# An antibody Fv against the Ezakiella protease Prp

The target is the ribosomal-processing cysteine protease Prp from Ezakiella, possibly a single domain of it: MIVVTLFKNEKGFYGFRSQGHAGYDDYGKDIVCAAVSVLTHTVYRSAIVNCQLKKGDYTEKMIEDDDESLMEFISKVQSDDLDLIMRTLLEGVKSLVESYGQFVRLEMEE

The starting binder is an antibody Fv: VH: EVQLQQSGTVLARPGTSVKMSCKASGYKFKLYDIHWVKQRPGQGLEWIGSILPYNGDTNYKQKFKGKAKLTAVTSASTAYMEVNSLTNEDSAVYYCTRDIGPRGLDYWGQGTLVTVSA VL: DIQMTQTTSSLSASLGDRVTIGCRASQDINAFLNWYQQKPDGAVRLLIYYARKLRSGVPSRFSGSGSGTHFSLTISNLEQEDIGTYFCHQDFSDSQTFGSGTKLEIK

The predicted pose of the binder on its target:
Amino acid sequence: MIVVTLFKNEKGFYGFRSQGHAGYDDYGKDIVCAAVSVLTHTVYRSAIVNCQLKKGDYTEKMIEDDDESLMEFISKVQSDDLDLIMRTLLEGVKSLVESYGQFVRLEMEE
Amino acid sequence: EVQLQQSGTVLARPGTSVKMSCKASGYKFKLYDIHWVKQRPGQGLEWIGSILPYNGDTNYKQKFKGKAKLTAVTSASTAYMEVNSLTNEDSAVYYCTRDIGPRGLDYWGQGTLVTVSA
Amino acid sequence: DIQMTQTTSSLSASLGDRVTIGCRASQDINAFLNWYQQKPDGAVRLLIYYARKLRSGVPSRFSGSGSGTHFSLTISNLEQEDIGTYFCHQDFSDSQTFGSGTKLEIK
């Protein structure tokens, strides 16, 4: 099971965490894990590049091995552009839950 | 149930070192930072530093660089802190605590009392 | 380092009172501010994180407010078990800091 959590406050979304392995297929062959990974890495890169975030404007944690998987990005700076980028992740994960809901779960932390 | 169990009271002489432990249970130890906090008698809480067990990455408050050394053994779910060159100023209770991202320090050990006296 | 100031070192209140404890940061820390209670026996617990978010299992009579540089912790309907020392804490920077603490006593 992959759990994707979106972090939100009154100004909008400011980060996410993706934790776990889907369990759809073997490690390295799992299309559900691959789909989540592309979404999370794309949104991570887009947030930094397109919101022009500098070192110190965000925190990150990236852990990947056979046993554990965690990717976390939290921005200390909020904007409408960042919110839109995080909402793109939200819609992508919703789509995965519709197709692979036994392997992916979406959560919100307000 | 998340628990952080710390090692027992230490009576130490000046100039020696002490190594204390923080054994974690009830969660995936390598994913989350362990922080260490000092409290001298009658004083407030003072942050020492943190370690991510996954890769051993550390952050230290400047005054503790070279004074405290943080390590972790993931196979034993145990974090360690060594404090060297002990003086009376090092007499304190030392807490370990868990951080699951910038959401505060959500579980605390019971503390390890260190007393330094001649 | 970011300095965290709690100007009130001790506070005395009666059961059922509403109590507010303040905390100031030496620079803008957004909402990266947490509150802890230390019981007289030394046990420490997290009450509030990210300035206003109540930790699961903490009574709803505890609440946090503020952002930027000014923060407060409010305890409504004070109970005997609320005796202890309350600390604010910033995790905005890599070098974290605590306030000096506010001791709460029940008269």

HC and LC mark the binder's heavy and light chains, each numbered sequentially rather than by an antibody scheme. Every structure and outcome here is a computed prediction, with no lab measurement behind it.

The site is mostly strand surface. At one end, CDR-H1 and CDR-H2 meet the target's acidic E64, D65 and E68, along with K61 and the hydrophobic I63 and L70. CDR-H3 sits in the middle, near target R17, I74 and E109. The light chain covers target Y14 and the loop residues N9, E10 and K76.

## CDR-H3 and its light-chain neighbors

Step 1 is LC Y49->F, at a framework tyrosine that only grazes target E109. For the binder in complex with the target, this is predicted to be an affinity-neutral change. The phenylalanine rests against E109, so the hydroxyl seems dispensable in this setting. The starting design remains the running best.

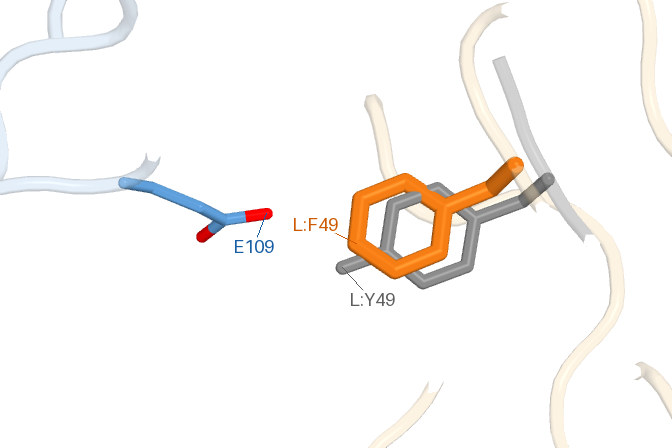
LC Y49->F near target E109, with the old side chain in gray, the new one in orange and target residues in blue. The close-ups each come from a single predicted structure, whose polar contacts are dashed; a bond that most other predictions lack is treated as absent in the text.

Step 2 is HC P102->F, where the CDR-H3 proline lies against target I74. The replacement appears detrimental to predicted binding and is dropped. The new ring reaches target T59 as well as I74, and the HC G101 backbone gains a hydrogen bond to target R17. Added contact isn't enough, perhaps because the loop depends on proline's shape.

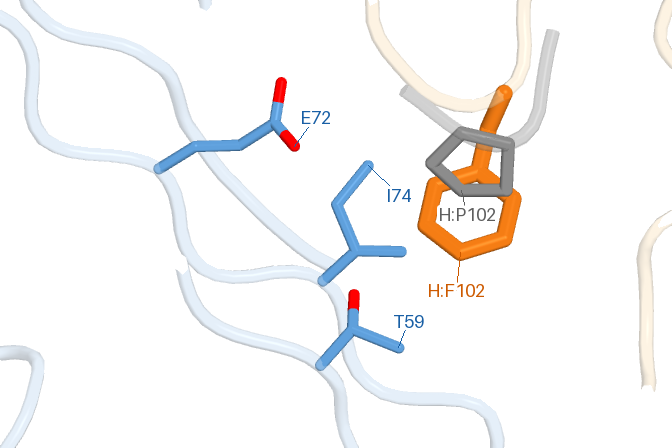
HC P102->F with target T59, E72 and I74.

Step 3 is HC G101->P, at a glycine that just brushes target E72. In simulations of the complex, this variant is predicted to bind more favorably than the running best, and it takes that place. The new proline's backbone hydrogen-bonds to target R17, and HC L31 now touches target Q19, although LC K53 loses its hydrogen bond to target Y14. Glycine is flexible and proline restricted, so the replacement plausibly holds the loop in a shape that fits.

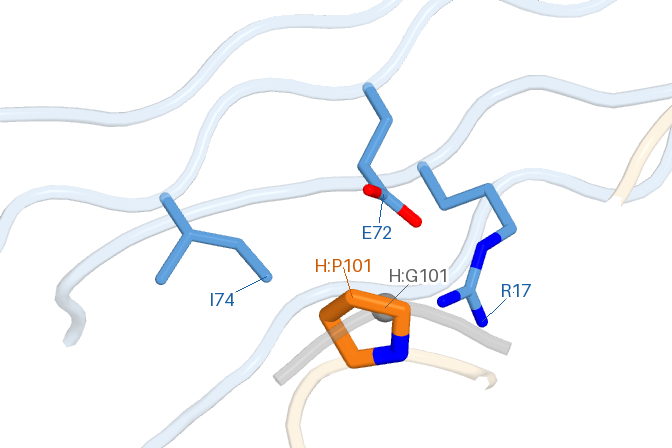
HC G101->P with target R17, E72 and I74.

Step 4 is HC P102->F + LC K53->Q. The proline now contacts target F7 and I74, while the CDR-L2 lysine hydrogen-bonds to the backbone of target E109 and leans on E110. Here's my read: probably a large loss in predicted affinity, so neither replacement stays. The model finds no reliable placement for the binder, leaving no contacts to interpret. The phenylalanine is suspect after step 2, but the background has changed and the two effects can't be separated.

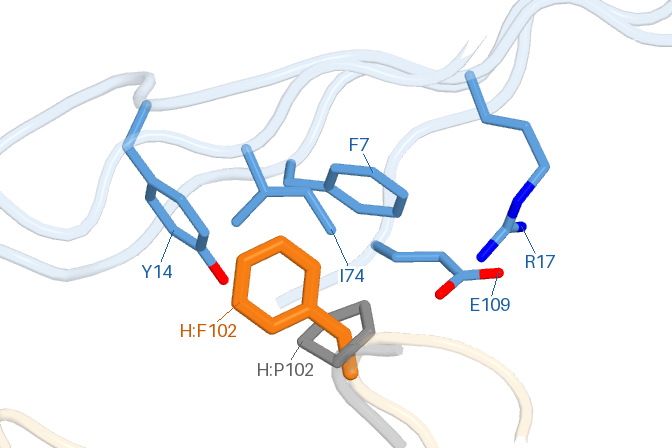
HC P102->F with target F7, Y14, R17, I74 and E109.

## The flanking loops

Step 5 is LC D94->T, at a CDR-L3 aspartate with no consistent target contact. The replacement is predicted to leave the binder worse at binding, and the aspartate stays. Threonine only skims target K76, and a distant salt bridge from HC D33 to target K61 disappears. Losing negative charge near K76 might matter, but the contacts offer no clear explanation.

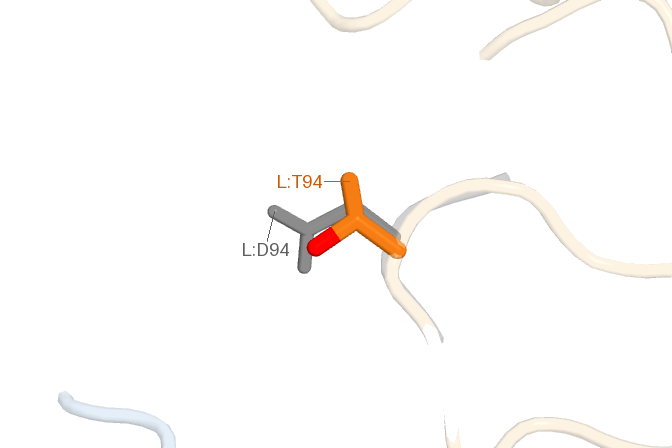
LC D94->T, with no target residue close enough to draw.

Step 6 is HC Y54->N. This CDR-H2 tyrosine lies on target I63 and hydrogen-bonds to the backbone of E64. All told, the variant is predicted to bind more weakly and is set aside. Asparagine still touches I63, but the E64 bond is gone, as is the bridge from HC D33 to target K61. Tyrosine probably has the length to cover the hydrophobic side chain and reach the backbone at once.

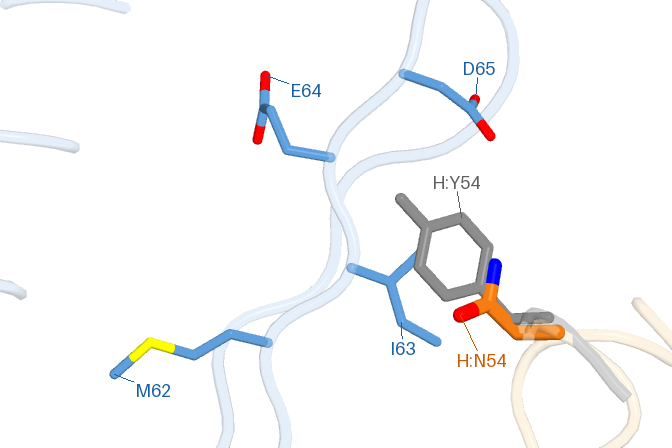
HC Y54->N with target M62, I63, E64 and D65.

Step 7 is LC N30->V, where the CDR-L1 asparagine hydrogen-bonds to the backbone of target K76. In the modelled complex, the change is about affinity-neutral, so the running best stands. Valine can't make that bond and hardly reaches K76, while HC R103 settles against target E109. A hydrogen bond at the rim may be worth little when water can substitute for it.

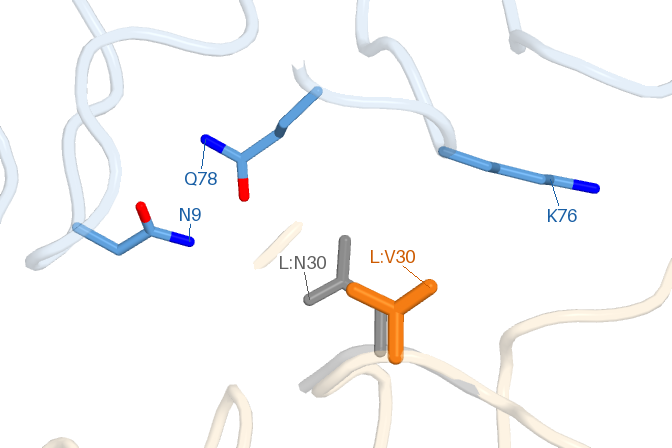
LC N30->V with target N9, K76 and Q78.

Step 8 is HC L31->A. This CDR-H1 leucine nestles among target Q19, I63, E68 and L70, with a backbone hydrogen bond to K61. The replacement appears detrimental to computed binding, and leucine is retained. Alanine keeps the backbone bond but touches only E68 of that group. Neighbors suffer too, with HC Y32 leaving target L70 and HC K28 no longer resting on target E68. New polar contacts, including a salt bridge from HC K30 to target D67, apparently can't repay the lost hydrophobic burial.

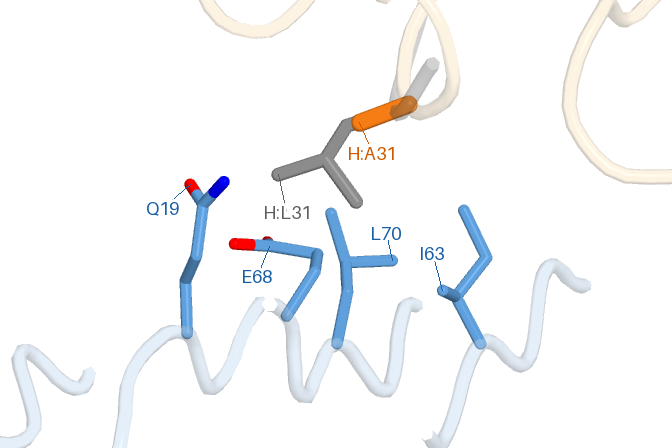
HC L31->A with target Q19, I63, E68 and L70.

## CDR-H3 and the second loop of each chain

Step 9 is HC R103->K, at an arginine that forms a salt bridge with target E109. In simulations, the variant is predicted to bind about as favorably as the running best, which is unchanged. Lysine touches E109 without the bridge, and LC Y49 hydrogen-bonds to that glutamate, possibly compensating. The bridge from HC D33 to target K61 vanishes here too, so its loss alone is a poor explanation for the earlier setbacks.

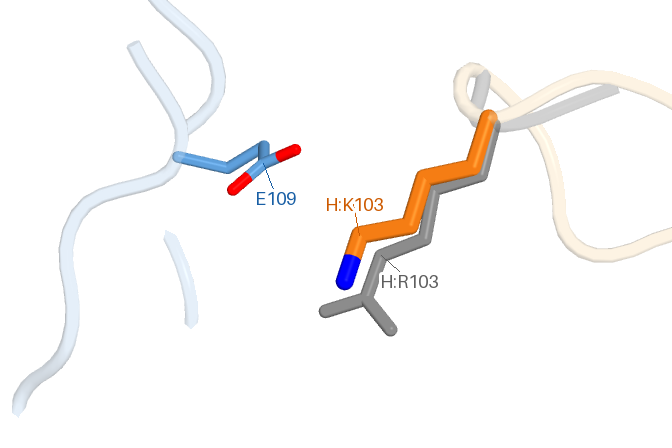
HC R103->K beside target E109.

Step 10 is HC R103->T, which removes the positive charge from the same partner of target E109. My read is probably no real difference in predicted affinity, and arginine stays. Threonine makes no lasting contact, but E109 gains a hydrogen bond from LC Y49 and a salt bridge from LC K53. Both results at this position suggest that the light chain can look after E109.

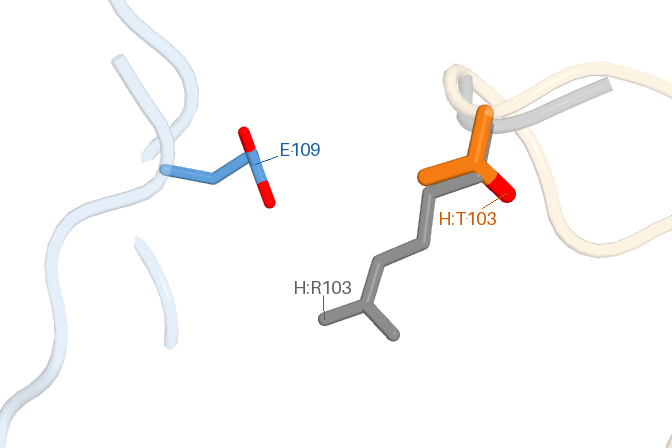
HC R103->T beside target E109.

Step 11 is HC L52->P, where the CDR-H2 leucine rests on target K61 and I63. As modelled, the binder comes out worse at binding, so the replacement is discarded. Proline loses both contacts. HC L31 also lets go of target Q19 and I63, and HC Y32 loses its hydrogen bond to Q19, though HC I100 now meets target R17. Proline likely removes useful bulk and may distort the loop.

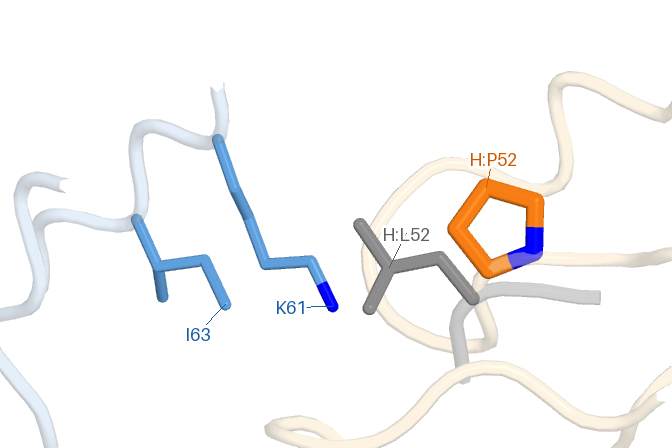
HC L52->P with target K61 and I63.

Step 12 is HC I100->D + LC R52->T. The CDR-H3 isoleucine makes only glancing contact with target R17, and the CDR-L2 arginine has a salt bridge to target E10. All told, the variant is predicted to bind more strongly, and it becomes the running best.

The aspartate forms a salt bridge with R17, while the threonine has no stable partner. LC Y49 gains a hydrogen bond to target E109, HC R103 sits near the like-charged R17, and HC Y32 loses target Q19 and L70. Pairing an acid with R17 is an appealing explanation, but neither replacement is tested alone, so the gain belongs to the pair.

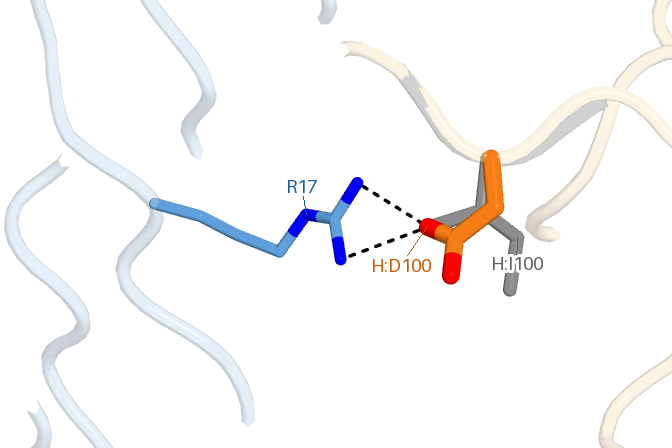
HC I100->D beside target R17.

Step 13 is HC P102->V, with the proline now seated against target F7, Y14 and I74. For the complex, this is predicted to be a strongly affinity-reducing change, and it is rejected. Valine keeps F7 and I74 but misses Y14. Hydrogen bonds are also lost between HC P101 and target R17, LC Y49 and target E109, and LC K53 and the backbone of target K8. Valine is close to proline in size, so backbone geometry looks important.

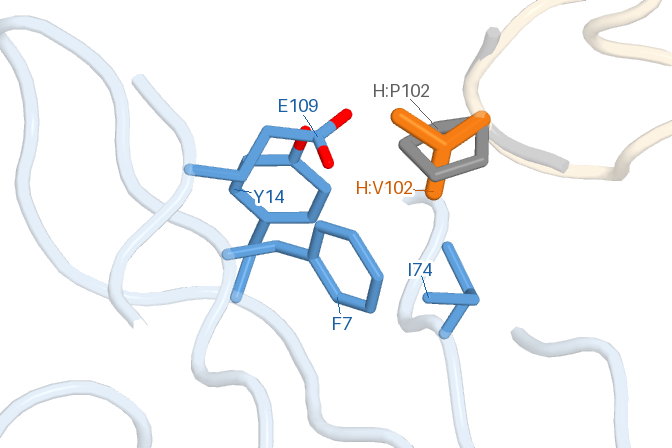
HC P102->V with target F7, Y14, I74 and E109.

Step 14 is LC Y50->S. This CDR-L2 tyrosine lies against target N9 and Y14 and hydrogen-bonds to N9. The replacement appears beneficial to predicted binding and joins the running best. Serine itself scarcely touches Y14, but LC F32 now lies against that ring, and LC N30 hydrogen-bonds to target K11 and Q78. Despite its own contacts, the bulky tyrosine may have kept CDR-L1 from settling in.

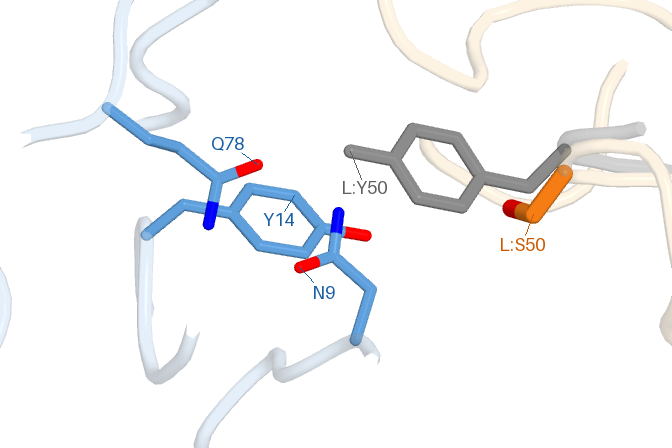
LC Y50->S with target N9, Y14 and Q78.

Step 15 is HC P102->Y, again at the proline contacting target F7, Y14 and I74. In simulations, this variant is predicted to bind far less favorably than the running best, so proline stays. Tyrosine keeps only I74. HC P101 loses its bond to target R17, LC F32 leaves target Y14, and HC L31 leaves target L70, while LC D94 gains a salt bridge to target K76. As with phenylalanine and valine, the likely problem is losing proline's compact, constrained ring.

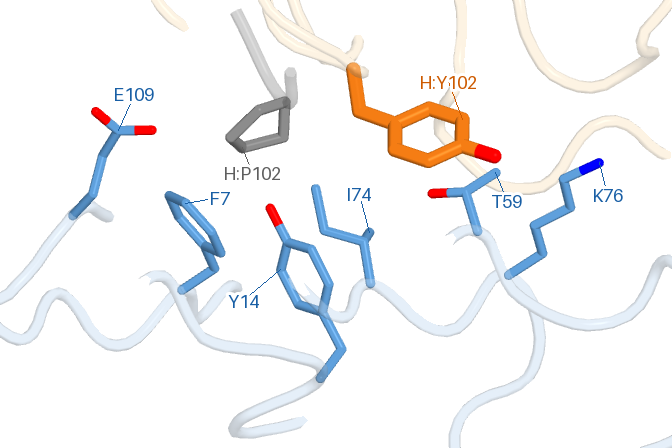
HC P102->Y with target F7, Y14, T59, I74, K76 and E109.

## CDR-H1 beside target K61

Step 16 is HC D33->E, at an aspartate that by now only brushes target K61. My read is probably no real change in predicted affinity, and the running best holds. The longer glutamate finds no steady partner, which fits this charge pair being marginal.

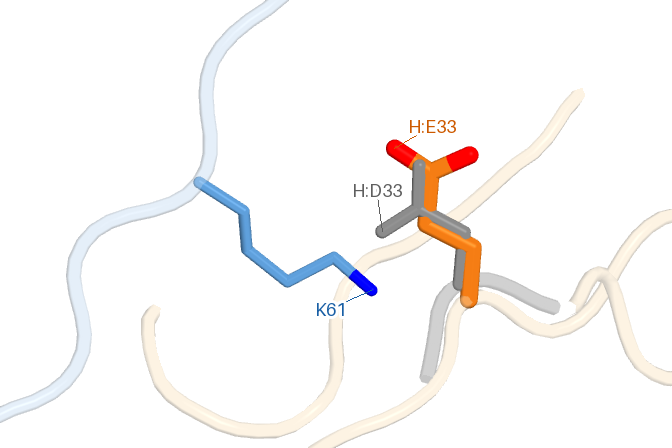
HC D33->E near target K61.

## The whole interface

The best design carries HC I100->D + HC G101->P + LC Y50->S + LC R52->T. It is predicted to bind far better than the start, with a confidently modelled interface.

Its sequence is: VH: EVQLQQSGTVLARPGTSVKMSCKASGYKFKLYDIHWVKQRPGQGLEWIGSILPYNGDTNYKQKFKGKAKLTAVTSASTAYMEVNSLTNEDSAVYYCTRDDPPRGLDYWGQGTLVTVSA VL: DIQMTQTTSSLSASLGDRVTIGCRASQDINAFLNWYQQKPDGAVRLLIYSATKLRSGVPSRFSGSGSGTHFSLTISNLEQEDIGTYFCHQDFSDSQTFGSGTKLEIK

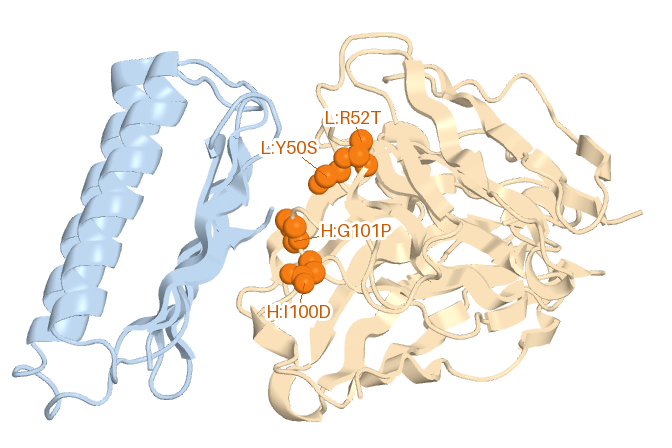
The final complex, with the target in pale blue, the binder in pale orange and the side chains that differ from the start as orange spheres.

The predictions favor a constrained CDR-H3, with proline at HC 102 against target F7, Y14 and I74, and proline at HC 101 presenting its backbone to target R17. Aspartate at HC 100 complements R17, though its support comes only together with LC T52.

Around target K61, I63 and L70, they favor substantial hydrophobic side chains: leucine at HC 31 and 52, and tyrosine at HC 54, which also reaches the target's E64 backbone. HC K28 and K30 pair with target E68 and D65, but are never varied.

On the light chain, the predictions favor a small serine at LC 50, with LC F32 covering target Y14, and keeping LC D94 for unclear reasons. HC 33, HC 103, LC 30 and LC 49 tolerate the replacements tried. What the predictions disfavor is replacing HC P102, trimming the side chains around target I63, or putting proline at HC 52.